# Editing a nanobody against a TfoX N-terminal domain-containing protein

The target is a TfoX N-terminal domain-containing protein from a Gammaproteobacteria bacterium.

Target sequence: MTISPGHEQFVEYVVDLSQVIGPVYSKRMFGGHGIFLEGVMFGLVFNSTLYFKVDSDSRERYVSRGLDPFSYERKGKTTNLNYYQAPEEVLDDLNHERLE

Starting nanobody, numbered sequentially along the chain: QVQLQESGGGLVQAGGSLTLSCAVSGLTTSDIIMGWFRQAPGKEREFVAAITWSDGTTYYTDSVKGRFTISRDNAKNTVFLQMNSLKPEDTAVYYCAAMSPWLTALRGRPRAYLYWGQGTQVTVSS

Structure prediction before any mutation:
């Protein structure tokens, strides 16, 4: 998959905003970028869209907001990675915390 | 702005019980994850338990499972930590903290919690 220039800029933006919670970094994976803190992958940026890792208990929080799951297709088979689209206000919230 | 204040700490004998409370104010968002952390002298702050405000989903570190219970009372804007079968090793300053419900994967990491109380001392004597 070819990563667009806008995607790379968005990854840098996400990583920069997330510094409020510590030394967040990114790694290429799943056709996009995984977002990590202290070795824990908590986010994924794919096609300039941010997704957060969910578990069985937190999934409904995303579904009730109409947020879509990330899915990964390989060899004609779709695999769900338990990541859901981050709500728009999360980036706004992180930006406010960074300015403190 | 979320503000947190712990209470209920004190001196208790081993085998005893204690309930900590965390008064929560300034909730202007739809949801939040509330956590309890503890820090013994000379040690790093460590995760104890967490609860999601809206649905009551709970998480515990292994060393407290079966002994501690986190709960919340939405009407009183209060989170509780019921501590039973206390051991001297549970002696620490206990902090309540809050983080975004959208970052659940980081619930065991103190750095992910952006709001913290002042702490309350729990001392368990042998």
């Amino acid at each position: 998959m070819t990563i667009s220039p806008g995607h790379e800029q968005f990854v840098e933006y996400v990583v920069d905003l997330s510094q409020v919670i510590g030394p967040v970094y990114s790694k290429r994976m799943f056709g996009g970028h995984g977002i990590f803190l202290e070795g824990v992958m908590f986010g994924l940026v794919f096609n300039s869209t941010l997704y957060f890792k969910v578990d069985s208990d937190s999934r409904e929080r995303y579904v009730s907001r109409g947020l879509d799951p990330f899915s990964y297709e390989r060899k004609g088979k779709t695999t769900n990675l338990n990541y859901y689209q981050a709500p728009e206000e999360v980036l706004d919230d992180l930006n406010h915390e960074r300015l403190e | 702005q979320v503000q947190l204040q712990e209470s209920g700490g004190g001196l208790v004998q081993a085998g005893g019980s204690l309930t900590l409370s965390c008064a929560v104010s300034g909730l202007t968002t739809s949801d939040i994850i509330m956590g309890w952390f503890r820090q013994a002298p000379g040690k790093e702050r460590e995760f104890v338990a967490a609860i999601t405000w809206s649905d009551g989903t709970t998480y515990y570190t292994d060393s407290v499972k079966g002994r501690f219970t986190i709960s919340r009372d939405n009407a009183k804007n209060t989170v509780f930590l019921q501590m039973n079968s206390l051991k001297p090793e549970d002696t620490a300053v206990y902090y309540c903290a809050a983080m975004s419900p959208w970052l659940t994967a980081l619930r065991g990491r103190p750095r992910a919690y952006l709001y913290w109380g002042q702490g309350t001392q729990v001392t368990v004597s042998s």

All structures and changes in binding described here are computed predictions, not measurements.

## Variant 1: Thr57→Trp

Binder Thr57, in CDR2, rests against Asp57 in a target loop. With tryptophan there, predicted binding is stronger, and this variant becomes the current lead.

Trp57 keeps that contact, while binder Thr104 gains a hydrogen bond to target Ser58 and binder Arg107 a salt bridge to target Asp57. The broad ring may help seat the neighbouring CDR3 against this loop.

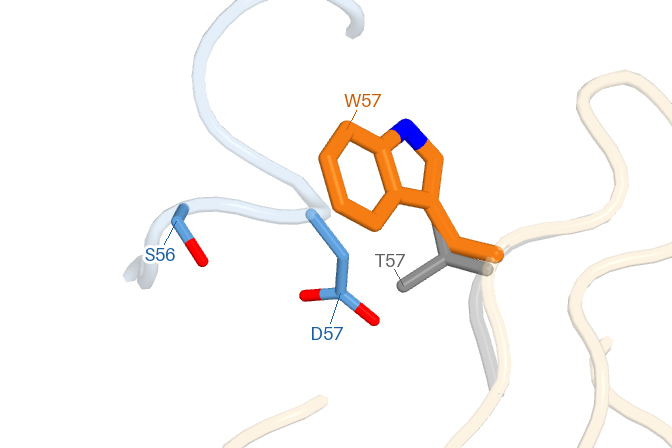
Thr57→Trp beside target Ser56 and Asp57, with the old side chain in gray, the new one in orange and target residues in blue. Each close-up shows one of several predicted models, with close polar atoms joined by dashes; the text follows the consensus of the predictions, so the two can differ.

## Variant 2: Leu103→Phe and Arg109→Asp

In CDR3, Leu103 lies on the target's strand residues Phe42 and Phe52, and Arg109 forms a salt bridge with target Glu38. Predicted binding is much weaker, and the lead is unchanged.

Phe103 additionally reaches target Ile21 and Leu94, but Asp109 only grazes Val40. The nanobody shifts, losing contacts with target Asp57, Ser58 and Arg61. Placing a negative charge near Glu38 is a plausible cause, though this variant cannot separate the edits.

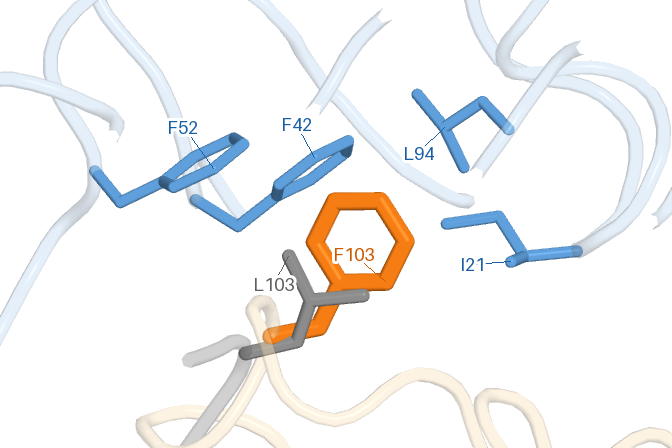
Leu103→Phe with target Ile21, Phe42, Phe52 and Leu94.

## Variant 3: Asp31→Gly and Tyr115→Glu

Asp31, in CDR1, pairs with target Arg61, while Tyr115, in CDR3, touches and hydrogen-bonds to target Glu97. Predicted binding is essentially unchanged, so neither edit is kept.

Gly31 makes no lasting contact, and Glu115 puts a like charge near Glu97. Both changes look unfavorable, so the flat result suggests that these interactions contribute little.

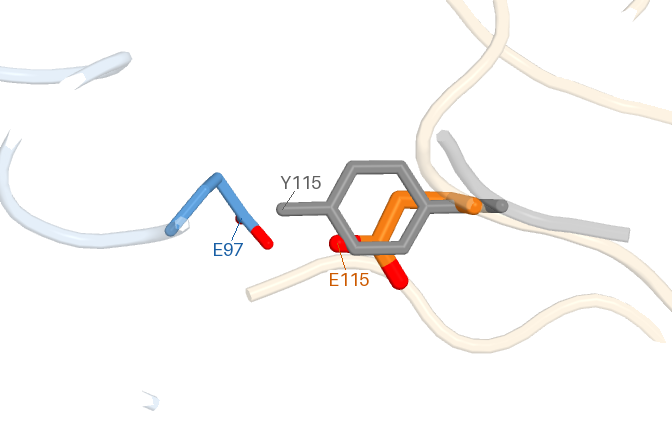
Tyr115→Glu beside target Glu97.

## Variant 4: Pro101→Leu and Leu114→Ile

Both positions are in CDR3. Pro101 touches target Arg61 and hydrogen-bonds to it through the backbone, while Leu114 meets the target's helical Val20, Ile21 and Glu97. The pair is predicted to weaken binding and is dropped.

Leu101 still touches Arg61 but lacks the hydrogen bond, and Ile114 no longer reaches Val20. Binder Thr104 and Arg107 also lose their links to target Ser58 and Asp57. Either a less constrained loop or a poorer fit of the branched isoleucine could be responsible.

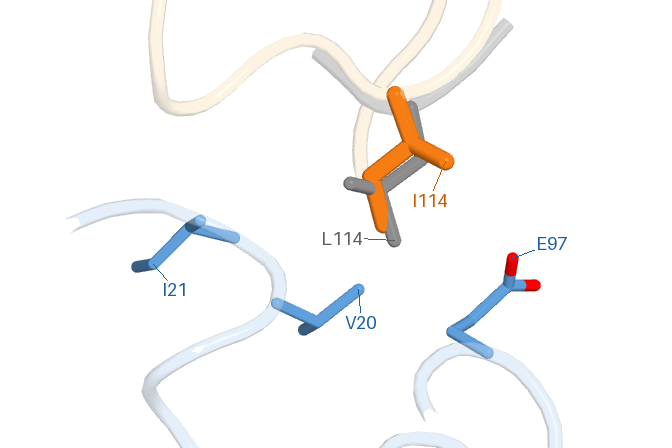
Leu114→Ile with target Val20, Ile21 and Glu97.

## Variant 5: Trp57→Leu

Binder Trp57 lies against target Asp57. With leucine in its place, predicted binding is weaker, and tryptophan stays.

Leu57 still touches the aspartate, but the Arg107 salt bridge disappears, and binder Thr104 trades its hydrogen bond with target Ser58 for one with Arg61. Since both threonine and leucine trail tryptophan, the large flat ring probably offers something that hydrophobicity alone does not.

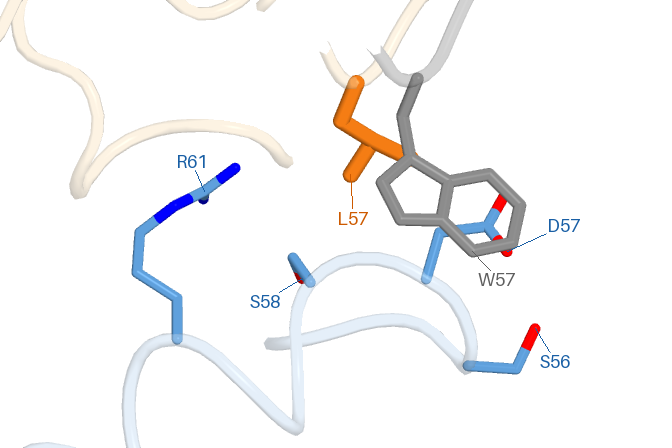
Trp57→Leu with target Ser56, Asp57, Ser58 and Arg61.

## Variant 6: Arg109→Gln and Arg111→Ser

Both CDR3 arginines form salt bridges with Glu38 in a target loop. Replacing them is predicted to strengthen binding, and this variant becomes the current lead.

Gln109 brushes target Leu37, Glu38 and Val40, while Ser111 hydrogen-bonds to the backbone of target Ile21. Binder Tyr115 loses its close packing with Glu97. Exposed salt bridges often gain little over contact with water, and smaller neutral side chains may fit this partly hydrophobic edge better. The credit belongs to the pair.

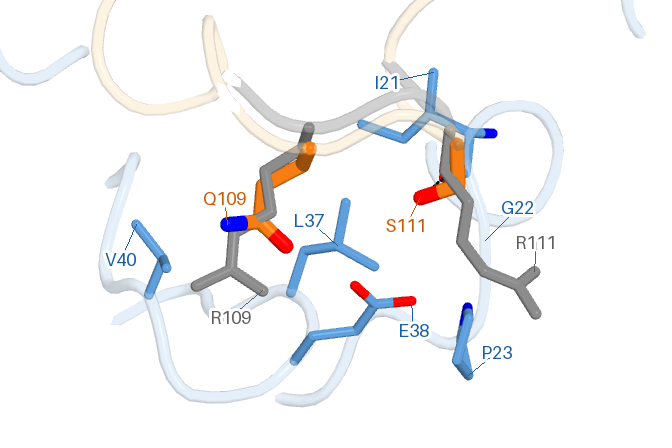
Arg109→Gln and Arg111→Ser with target Ile21, Gly22, Pro23, Leu37, Glu38 and Val40.

## Variant 7: Pro101→Glu

Binder Pro101 contacts target Arg61 through packing and a backbone hydrogen bond. Glutamate here is predicted to weaken binding, so the lead stands.

Glu101 forms a salt bridge with Arg61, and binder Tyr59 now touches target Asp57. However, the backbone hydrogen bond goes, as do the links from binder Thr104 to Ser58 and from Arg107 to Asp57. The variant containing Leu101 loses these too, suggesting that proline helps shape this version of the loop.

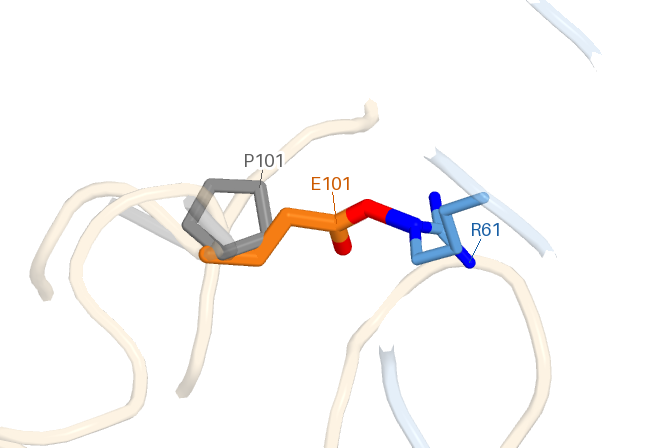
Pro101→Glu beside target Arg61.

## Variant 8: Ser30→Asn, Pro101→Glu and Thr104→Pro

Ser30, in CDR1, has no persistent target contact. Pro101 sits against target Arg61, and Thr104, in CDR3, hydrogen-bonds to target Asp55 and Ser58. Predicted binding stays about level, and the edits are not carried forward.

Asn30 remains uninvolved, Glu101 pairs with Arg61, and Pro104 touches Ser58 without the threonine's hydrogen bonds. Binder Tyr59 gains a hydrogen bond to target Asp57, while the Asp31 and Arg107 salt bridges and the contact of binder Trp102 with target Leu67 disappear. Proline at 104 may restore rigidity lost at 101, although Asn30 could also contribute.

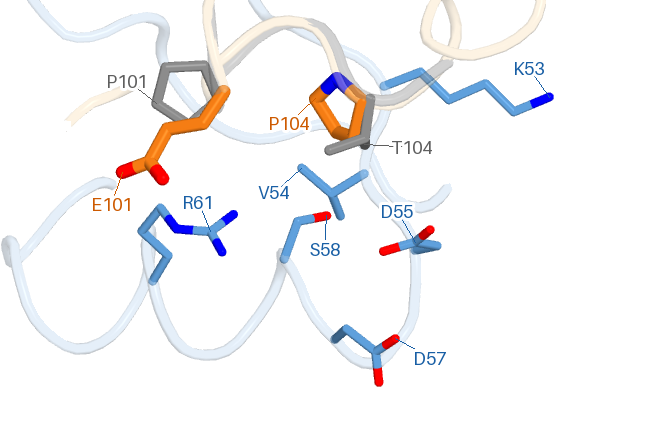
Pro101→Glu and Thr104→Pro with target Lys53, Val54, Asp55, Asp57, Ser58 and Arg61.

## Variant 9: Pro101→Glu, Thr104→Pro and Gly108→Tyr

Binder Pro101 again starts against target Arg61, and Thr104 against target Asp55 and Ser58. Gly108, also in CDR3, makes no sustained contact. Predicted binding is stronger, and all three edits enter the current lead.

Glu101 bridges to Arg61 and Pro104 rests on Ser58. Target Asp57 loses its salt bridge with binder Arg107 but now hydrogen-bonds to Tyr59 and, through its backbone, to Trp57. Tyr108 has no stable partner on the target, so its contacts do not explain the gain. It may influence loop shape, but this variant also differs from the previous one in retaining Ser30.

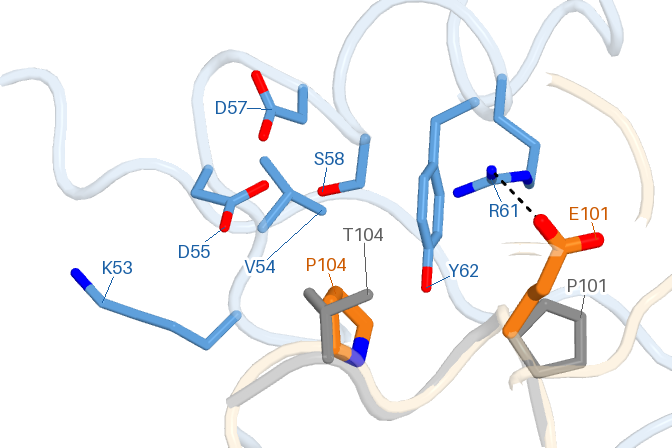
Pro101→Glu and Thr104→Pro with target Lys53, Val54, Asp55, Asp57, Ser58, Arg61 and Tyr62.

## Variant 10: Thr52→Lys, Tyr59→Phe and Ser111→Lys

In CDR2, Thr52 grazes target Arg61, and Tyr59 touches and hydrogen-bonds to target Asp57. Ser111 hydrogen-bonds to target Glu38 and the Ile21 backbone. Together the edits are predicted to weaken binding greatly, and they are discarded.

Lys52 gains a salt bridge and a hydrogen bond with Asp57, but Phe59 and Lys111 only touch Asp57 and Glu38, respectively. Binder Trp57 also loses its hydrogen bond. The new charge pair probably cannot repay the polar contacts lost at both sites.

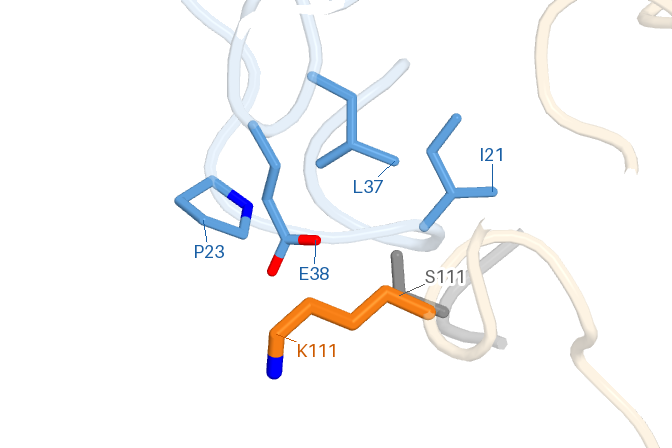
Ser111→Lys with target Ile21, Pro23, Leu37 and Glu38.

## Variant 11: Tyr59→Glu

Binder Tyr59 offers both its ring and its hydroxyl to target Asp57. With glutamate, predicted binding is far weaker, so tyrosine remains.

Glu59 makes no lasting contact. The Trp57 hydrogen bond is lost, as is the contact between binder Trp102 and target Phe52. Glutamate lacks the ring and would repel Asp57, which likely unsettles this side of the interface.

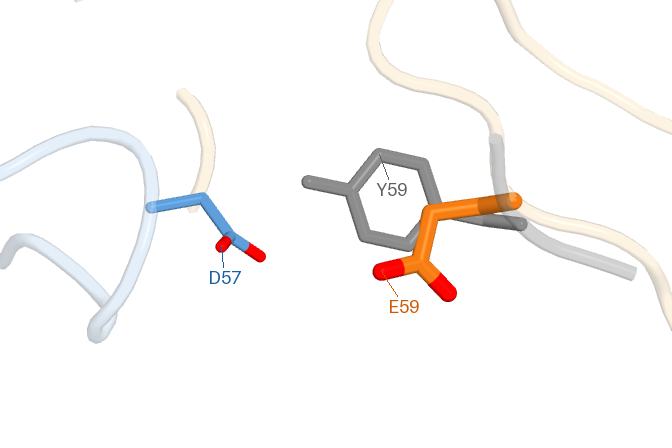
Tyr59→Glu near target Asp57.

## Variant 12: Asp55→Gly, Leu103→Phe and Ser111→Thr

Binder Asp55, in CDR2, pairs with target Arg61. Leu103 covers target Phe42 and Phe52, and Ser111 hydrogen-bonds to target Ile21 and Glu38. There is no appreciable change in predicted binding, and the lead is retained.

Gly55 loses the salt bridge, though binder Asp31 picks one up with Arg61. Phe103 extends to target Val90 and Leu94, while Thr111 keeps the Glu38 bond and touches Leu37 instead of bonding to Ile21. Gains and losses may cancel. Phenylalanine seems tolerable here, which points toward Asp109 as the likelier problem in variant 2.

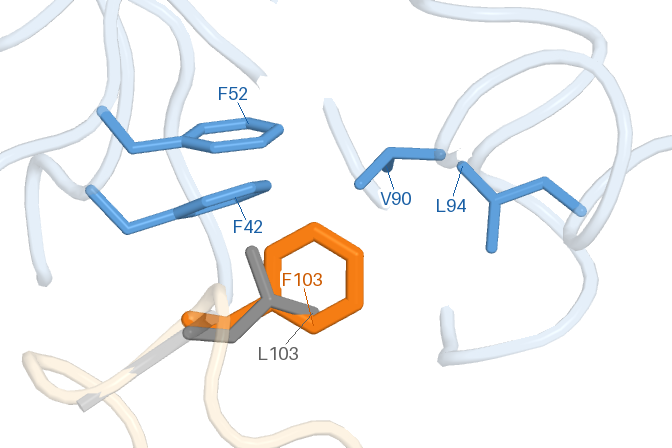
Leu103→Phe with target Phe42, Phe52, Val90 and Leu94.

## Variant 13: Glu101→Arg

Binder Glu101 forms a salt bridge with target Arg61. Reversing its charge makes predicted binding much weaker, and glutamate is kept.

Arg101 finds a partner in target Glu89 but sits near the positive Arg61 and Arg65 on a target helix. Binder Trp57 and Tyr59 lose their hydrogen bonds to target Asp57. Repulsion from the helix probably outweighs the new salt bridge.

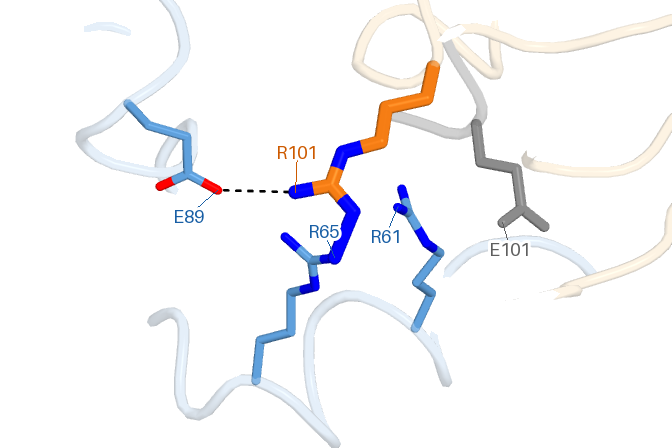
Glu101→Arg with target Arg61, Arg65 and Glu89.

## Variant 14: Thr52→Glu and Tyr59→Phe

Binder Thr52 lightly contacts target Arg61, and Tyr59 hydrogen-bonds to target Asp57. Predicted binding is sharply weaker for this pair, which is set aside.

Glu52 only skims the like-charged Asp57, Phe59 touches it without a hydrogen bond, and Trp57 loses its bond to the target backbone. Every variant that removes the Tyr59 hydroxyl fares much worse, suggesting that it matters. Both phenylalanine variants also alter position 52, however, so the hydroxyl is never tested alone.

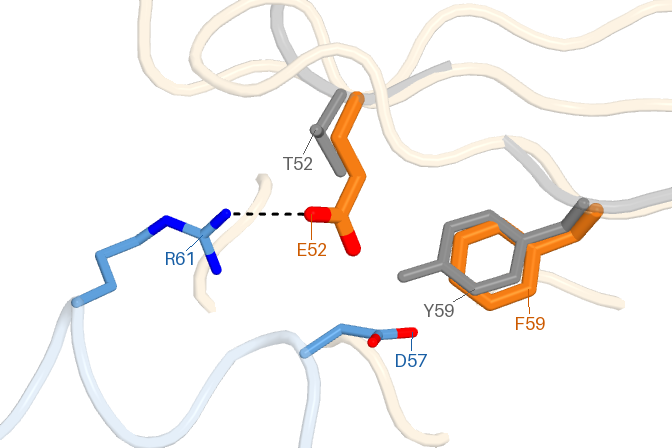
Thr52→Glu and Tyr59→Phe with target Asp57 and Arg61.

## Variant 15: Leu103→Gln

Binder Leu103 sits on the rings of target Phe42 and Phe52. Glutamine is predicted to weaken binding substantially, so leucine stays.

Gln103 touches the same rings, but binder Trp57 and Tyr59 lose their hydrogen bonds to target Asp57. Burying a polar amide on a surface that offers it no good hydrogen-bond partner is the likely cost.

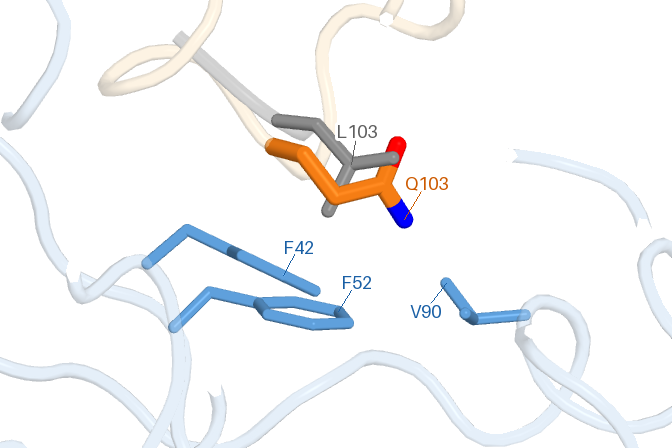
Leu103→Gln with target Phe42, Phe52 and Val90.

## Variant 16: Ala105→Ile

Ala105, in CDR3, nestles against the target's strand residues Phe42 and Lys53. Predicted binding is weaker with isoleucine, and the edit is dropped.

Ile105 keeps Lys53 but loses Phe42, and the Trp57 hydrogen bond disappears. The space probably cannot accommodate a bulky branched side chain without displacing the loop.

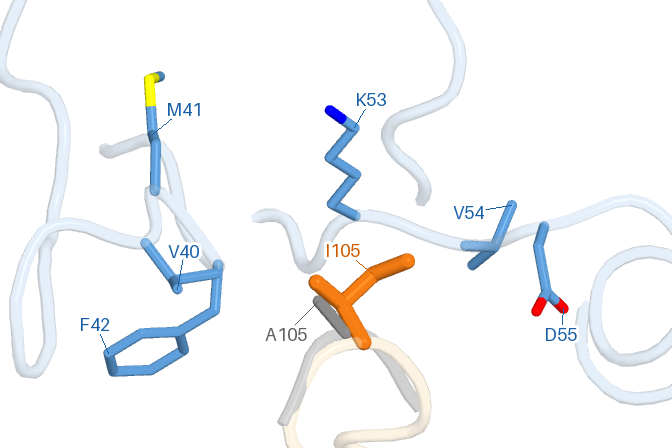
Ala105→Ile with target Val40, Met41, Phe42, Lys53, Val54 and Asp55.

## The final design

The best design is variant 9, carrying Thr57→Trp, Pro101→Glu, Thr104→Pro, Gly108→Tyr, Arg109→Gln and Arg111→Ser. Its predicted binding is far stronger than that of the starting nanobody, and its interface is modelled with confidence.

Final sequence: QVQLQESGGGLVQAGGSLTLSCAVSGLTTSDIIMGWFRQAPGKEREFVAAITWSDGWTYYTDSVKGRFTISRDNAKNTVFLQMNSLKPEDTAVYYCAAMSEWLPALRYQPSAYLYWGQGTQVTVSS

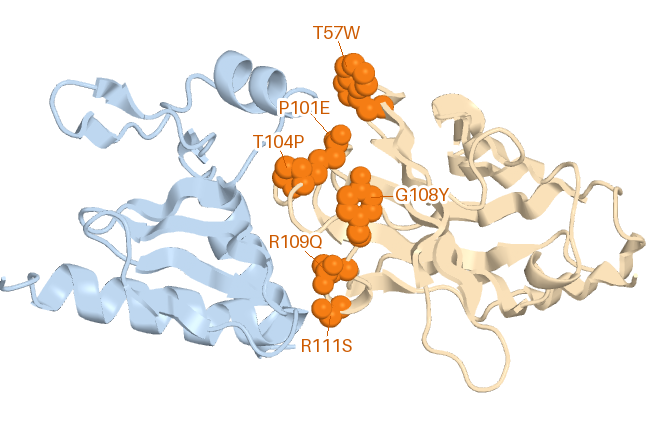
The whole final complex, with the target in pale blue, the binder in pale orange and side chains that differ from the start as orange spheres.

## What this target wants from a binder

The predictions favor a hydrophobic CDR3 core. Binder Trp102 lies among target Phe52, Arg61, Tyr62, Arg65, Leu67, Pro87 and Val90, and Leu106 covers Leu37, Val40 and Phe42, though neither was edited. Position 103 suits leucine and appears to accept phenylalanine, while 105 prefers a small side chain. Leu114 adds contact with target Val20 and Ile21.

Around target Asp57, the models favor aromatics that can donate hydrogen bonds: tryptophan at binder position 57 and tyrosine at 59. Glu101 complements target Arg61, but is favored only in combination with Pro104 and Tyr108. Near target Glu38, neutral Gln109 and Ser111 together do better than two arginines.

The predictions argue against positive charge at binder position 101, a polar amide at 103, bulk at 105, and glutamate at 59. Acidic residues at 52 and 109 are also suspect, although neither was tested alone. Extra salt bridges do not reliably improve predicted binding, especially when they come at the expense of the hydrogen bonds around target Asp57.